Designing a minibinder against ribosomal protein bS6m

A tryptophan on a beta strand of the target, with several binder side chains gathered against its ring, is the landmark of this site. The target is small ribosomal subunit protein bS6m from Leotiomycetes, and the binder is a 91-residue miniprotein. All structures here, and all verdicts on whether a mutation strengthens, weakens or preserves binding, are computed rather than measured.

Target sequence: MLYELIAIVRPNNLAEVKEIARTTGSLILRNGGTIRGIRNWGVWSLPKRTRKHQALYSDGHYFIMRYDASSKVQDDVRKTLGLDPRMIKFGSVKLGDGTLEKLSRIGGEIPWDKREEF

Starting binder: MSLIEIFEKILDKIEKGKLEEAVEIMRKEFKMNEKNAKLLIKIVKEDENPDEALIRAYLYFGGLQNKKLGKEFVKIAKERGYDVESVEFNN

That tryptophan is Trp44, and the binder's third helix lies against it. The fourth helix covers the target's sheet around Ile6 and Trp41, while a strand near the binder's C-terminus pairs with target Ser92 through Lys94. Each candidate is made from, and compared with, the parent sequence, meaning the best design up to that point.

The first candidate carries N91Q, and its predicted affinity is lower. Asn91, the binder's last residue, rests against target Lys89. Glutamine only adds a methylene, but the complex can no longer be modelled reliably, so contacts offer no explanation. The starting binder remains the parent sequence.

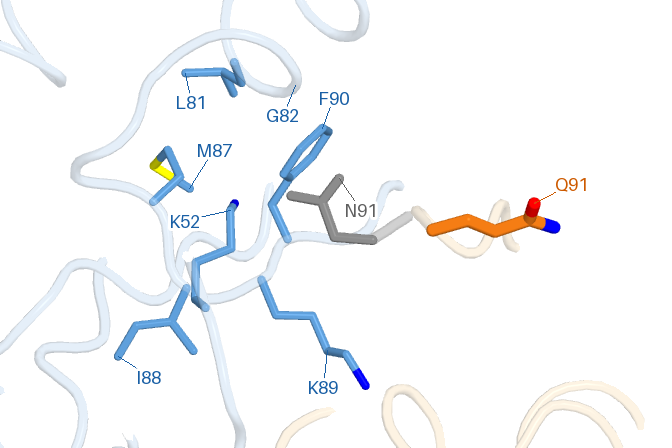
N91Q near target Ile88, Lys89 and Phe90, with the old side chain in gray, the new one in orange and target residues in blue. The close-ups each come from a single predicted structure, whose polar contacts are dashed; a bond that most other predictions lack is treated as absent in the text.

With F61H, Q65H and N91Q together, the binder is predicted to bind more tightly. In the fourth helix, Phe61 lies against target Trp41, Trp44 and Tyr62, whereas His61 meets target Pro47. His65 retains the glutamine's contact with Pro47 and adds a hydrogen bond to target Tyr62, while Gln91 only grazes the target. Since N91Q alone is unfavorable, the histidines probably supply the gain, perhaps because their rings combine packing with polarity. All three mutations enter the parent sequence.

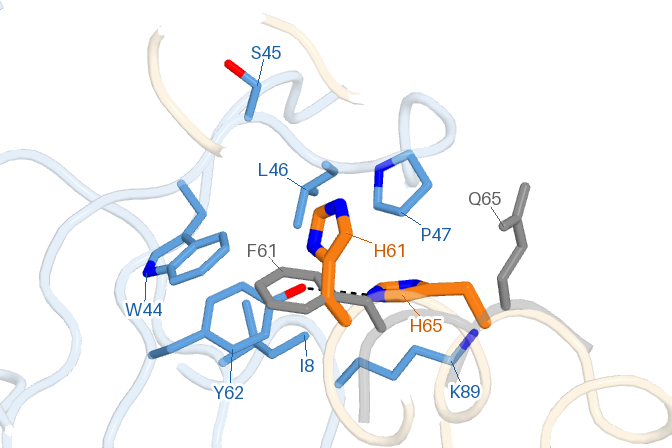
F61H and Q65H beside target Trp44, Pro47 and Tyr62.

Pairing R56F with H65L gives a predicted loss. Arg56, in the fourth helix, forms a salt bridge with target Glu4 and a hydrogen bond to the backbone of target Ile106, despite the like charge of target Arg66 nearby. Phenylalanine makes neither and hardly reaches the surface. Leu65 still touches target Pro47 but cannot hydrogen-bond to Tyr62. Either loss of polar contact could be responsible.

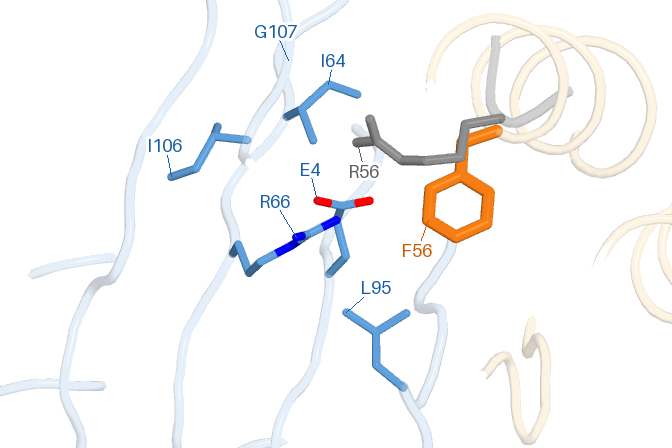
R56F among target Glu4, Arg66, Leu95 and Ile106.

For K35D with H61F, predicted binding is weaker. Lys35 in the third helix gives up its salt bridge to target Asp59, and the aspartate instead engages target Trp44, Ser45 and Arg115. The restored Phe61 contacts target Tyr62 rather than Pro47. Binder Asn36 also stops packing against Trp44 and Ser45, suggesting that the new contacts come at the expense of a better arrangement.

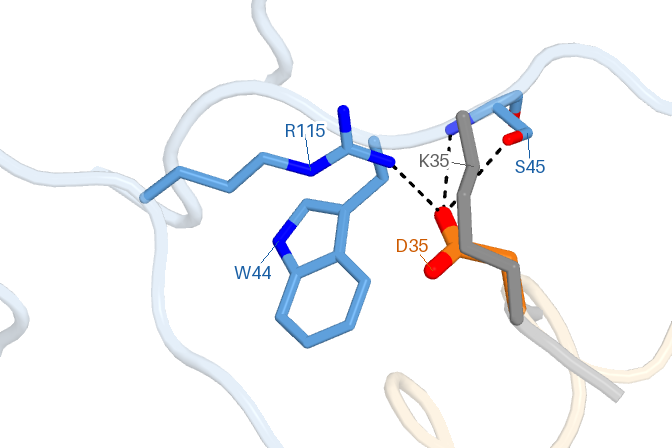
K35D near target Trp44, Ser45 and Arg115, with the old binder laid onto the new pose.

The combination of R56D, L64K and N90Y is predicted to impair binding severely. In the parent sequence, Arg56 pairs with target Glu4, Leu64 covers target Ile6, Ile8 and Phe90, and Asn90 makes a backbone hydrogen bond with Phe90. The candidate has no dependable model. Plausibly, aspartate repels Glu4 and lysine brings charge onto a nonpolar patch, but the effects cannot be separated.

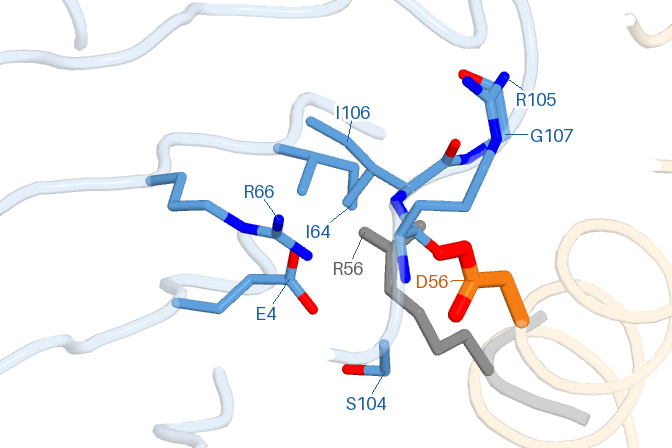
R56D near target Glu4, Arg66 and Ile106.

D47S and D51E together bring a predicted gain. Ser47, in the loop between the third and fourth helices, stays against target Gly107 and adds a hydrogen bond to the backbone of target Gly108. Binder position 51 has no lasting target contact with either side chain, but neighboring Glu52 now hydrogen-bonds to target Ser104 and the Arg105 backbone. A closer fit along this target loop may explain the result, and both mutations are carried forward.

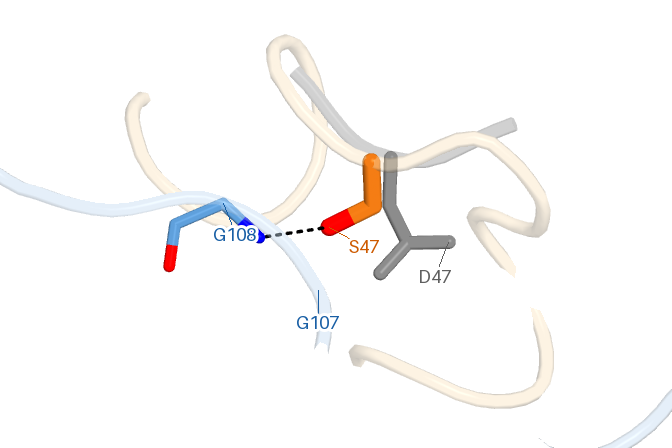
D47S beside target Gly107 and Gly108.

A candidate with L64M, D83Y and E85Q is predicted to bind more weakly. Met64 keeps the leucine's contacts and also reaches target Ile6. Tyr83, however, trades the aspartate's hydrogen bonds with the backbone of target Gly96 and Gly98 for contact with target Leu103. Gln85 preserves strand pairing with target Lys94 but lacks the charge for a salt bridge. These polar losses may outweigh the added packing.

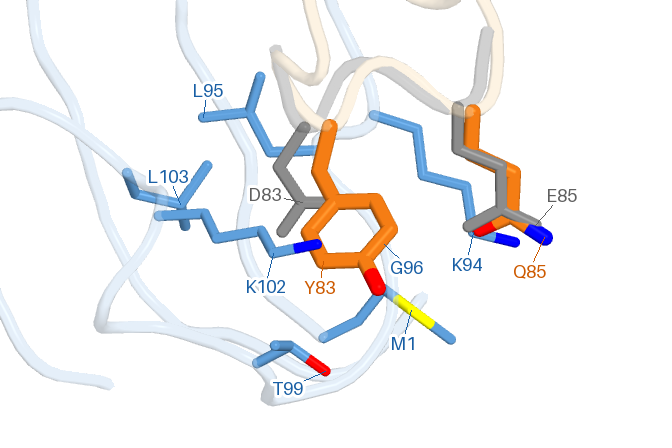
D83Y and E85Q near target Lys94, Gly96 and Leu103.

With E88D alone, predicted affinity is higher. This strand residue keeps its backbone pairing with target Ser92, although the shorter acid loses the salt bridge to target Arg78. Binder Phe89 now settles against target Gly91 and Val93, and binder His61 against target Tyr62, while binder Asn90 releases target Phe90. The benefit seems to be indirect, perhaps through better seating of the strand's end. Asp88 joins the parent sequence.

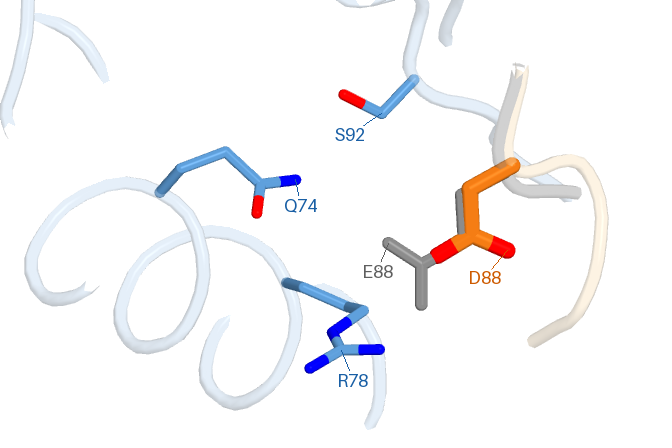
E88D with target Gln74, Arg78 and Ser92.

V87A leaves predicted binding about the same. Val87 in the binder's strand leans on target Val93, which alanine only brushes. That side-chain contact apparently contributes little, perhaps because the backbone does the pairing. Without a clear gain, the parent sequence keeps valine.

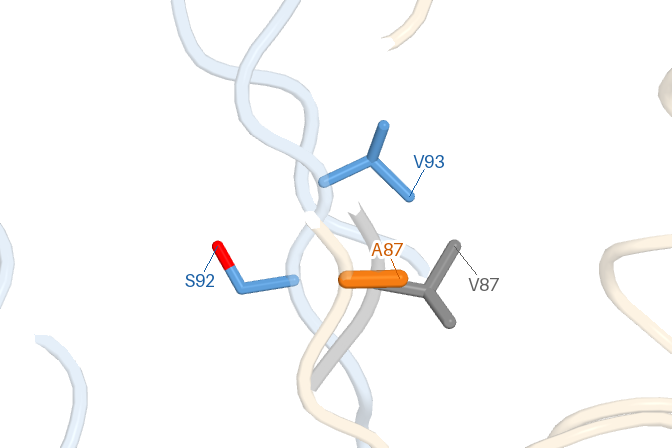
V87A across from target Ser92 and Val93.

Predicted affinity with K42Y is essentially unchanged. Lys42 in the third helix touches target Ile110, and tyrosine extends that contact to target Pro111 and Phe118. These lie toward the target's C-terminus, where mobility might make extra packing worth little. Lysine is retained.

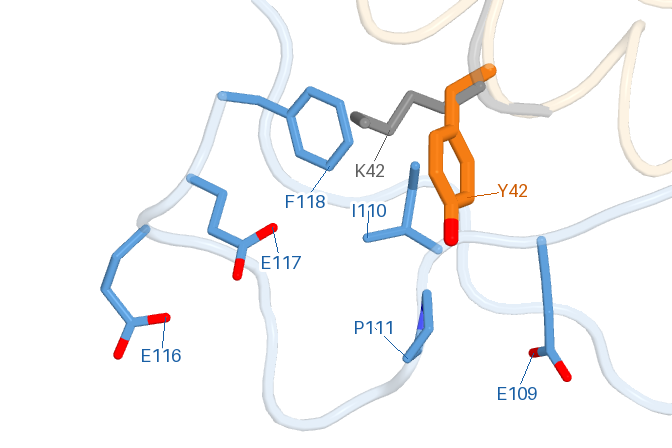
K42Y near target Ile110, Pro111 and Phe118.

D83S with E85P produces a large predicted loss. Ser83 hydrogen-bonds to the backbone of target Leu95 instead of Gly96. Pro85 touches target Val93 but loses both the backbone hydrogen bonding and the salt bridge that Glu85 makes with target Lys94. Proline has no amide hydrogen and fits poorly within a strand, making it the likelier culprit, though it is not tested alone.

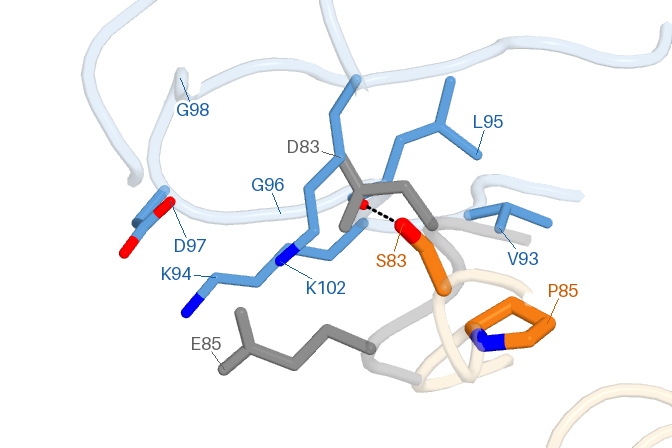
D83S and E85P along target Val93, Lys94, Leu95 and Gly96.

The single mutation I43Y makes predicted binding much weaker. Ile43 in the third helix fits among target Trp41, Gly108 and Ile110, and tyrosine keeps only the Trp41 contact. Binder Lys35, Leu39 and Ser47 also lose packing against target Trp44, Ile110 and Gly107, respectively. The ring is probably too bulky for this space and shifts the helix.

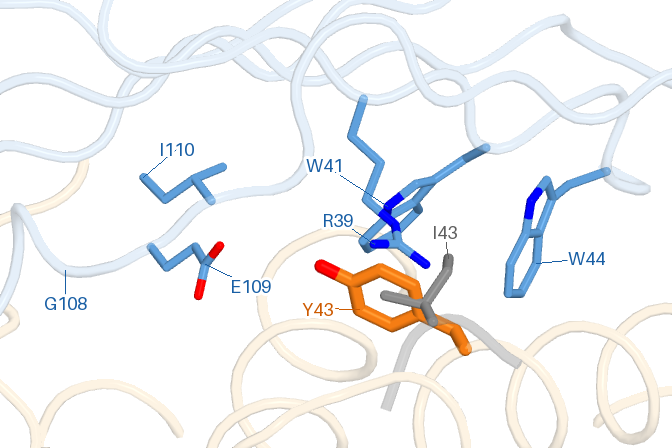
I43Y among target Trp41, Trp44, Gly108 and Ile110.

Together, N33D, L39N and K45L have little effect on predicted affinity. Asp33 preserves the binder loop's hydrogen bond to target Ser45. Asn39 stays on target Trp44 and exchanges the leucine's contact with target Ile110 for a hydrogen bond to the backbone of target Val43. Binder position 45 makes no persistent contact either way. Gains and losses may cancel, and the mutations are not adopted.

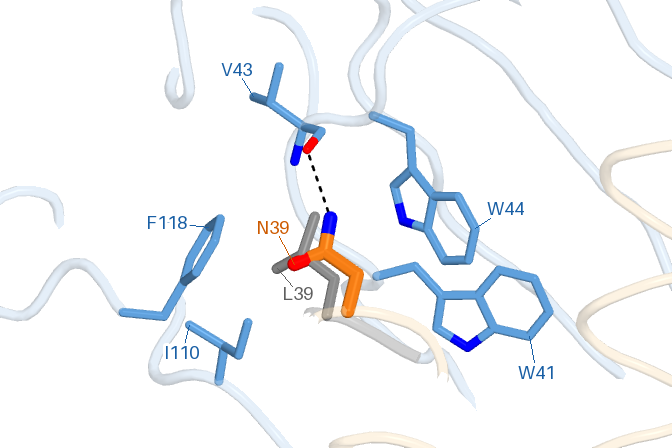
L39N near target Val43, Trp44 and Ile110.

For N36K, L39K and H65I, predicted affinity is far lower. In the parent sequence, Asn36 and Leu39 both lie against target Trp44, Asn36 hydrogen-bonds to the backbone of target Ser45, and His65 rests on target Pro47. No trustworthy pose emerges for the candidate. Crowding lysines around the tryptophan could be disruptive, but that remains conjecture.

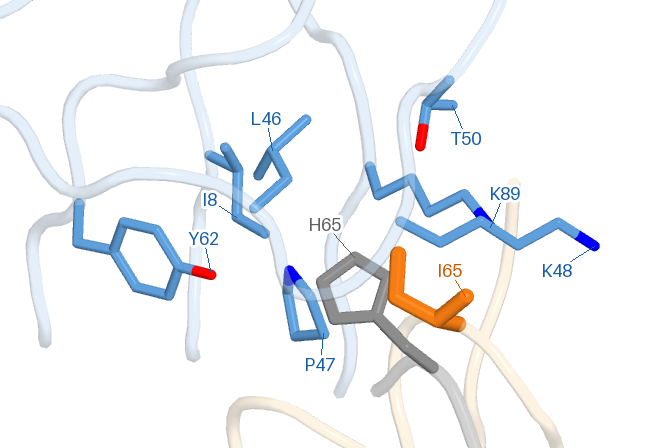
H65I near target Pro47, Lys48 and Tyr62.

L39Y combined with L64W is predicted to bind far more weakly. Tyr39 keeps target Trp44 but swaps Ile110 for Phe118. Trp64 keeps target Ile8 but leaves Ile6 and Phe90 for Leu46, Pro47 and Lys89. Binder Lys35 and Leu40 come off Trp44, and the salt bridge to target Asp59 breaks. The larger rings appear to rearrange the interface despite making contacts of their own.

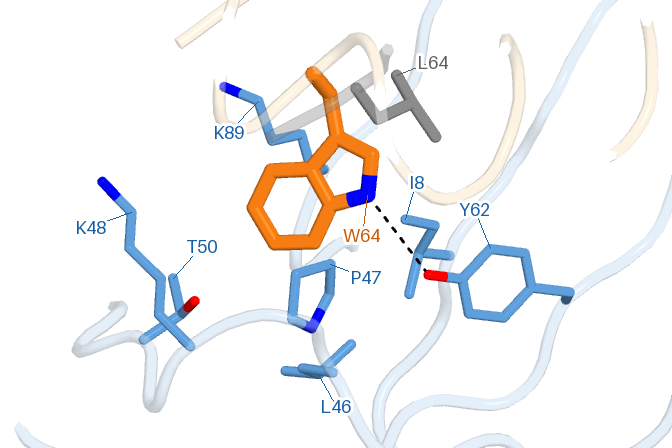
L64W among target Ile8, Leu46, Pro47 and Lys89.

N36M, K42R and V87K are together predicted to impair binding greatly. Methionine cannot reproduce the side-chain hydrogen bonding of Asn36, which sits at target Ser45, and the other mutations alter residues touching target Ile110 and Val93. The modelled placement is too uncertain to show the cause. Both candidates that replace Asn36 fare badly, which hints at its importance without isolating it.

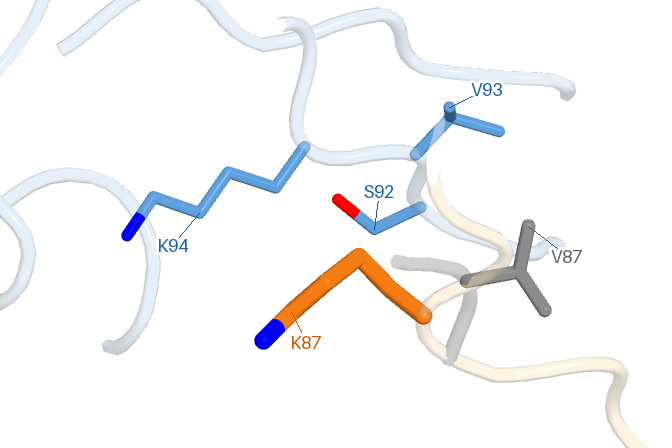
V87K near target Ser92, Val93 and Lys94, with the variant laid onto the earlier design's pose.

With E52D, Y60H and D83P, predicted binding is much weaker. The shorter Asp52 loses the glutamate's hydrogen bonds to target Ser104 and Arg105, and Pro83 leaves target Gly96 for Lys102. His60 keeps the tyrosine's hydrogen bond to target Glu4 and its packing against target Ile6, Trp41, Ile64 and Val93. The contacts thus point toward binder positions 52 and 83, although a smaller, more polar ring at 60 could also contribute.

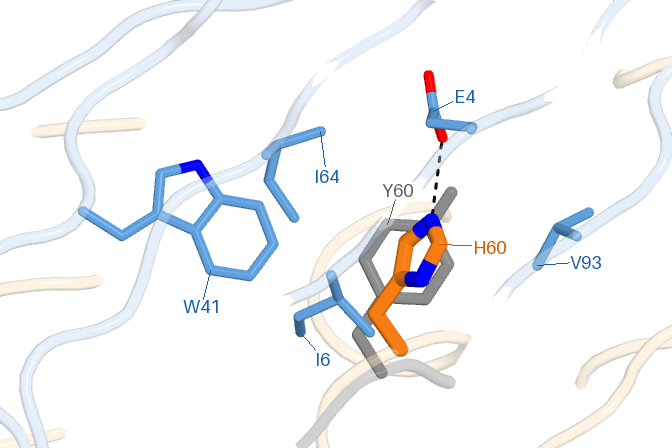
Y60H among target Glu4, Ile6, Trp41, Ile64 and Val93.

The best design overall carries D47S, D51E, F61H, Q65H, E88D and N91Q. It is predicted to bind far more tightly than the starting binder, and its interface is modelled with confidence.

Final binder: MSLIEIFEKILDKIEKGKLEEAVEIMRKEFKMNEKNAKLLIKIVKESENPEEALIRAYLYHGGLHNKKLGKEFVKIAKERGYDVESVDFNQ

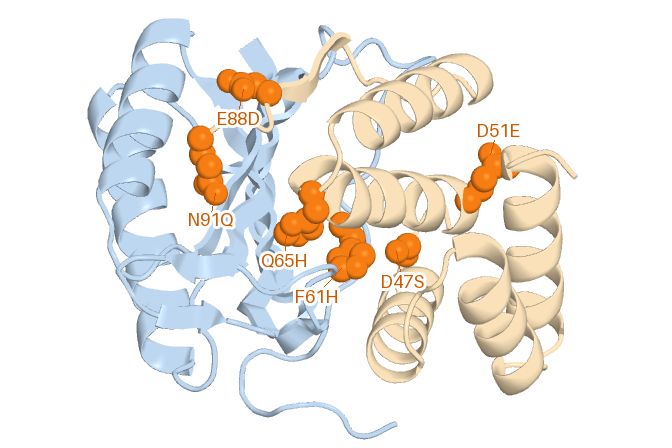
The whole final complex, with the target in pale blue, the binder in pale orange and side chains that differ from the start as orange spheres.

Against this target, the predictions favor moderately sized aliphatic side chains at binder positions 43 and 64: isoleucine between target Trp41 and Ile110, and leucine over target Ile6, Ile8 and Phe90. Binder Tyr60 covers the neighboring sheet, while binder Asn36, Leu39 and Leu40 surround target Trp44. Around this core, the favored residues are polar: Arg56 facing target Glu4, histidines at 61 and 65 near target Pro47, and Ser47 and Glu52 bonding to the target loop from Ser104 to Gly108. The binder's strand does best with its backbone pairing intact, Asp83 leading into it, Glu85 opposite target Lys94 and the shorter acid at 88.

Tyrosine at binder position 42 and alanine at 87 are tolerated without predicted benefit. The clearest thing to avoid is a bulky tyrosine at 43. Combined mutations also argue, less directly, against proline at 83 or 85, large rings or lysine at 39 and 64, and replacing Asn36 or Arg56.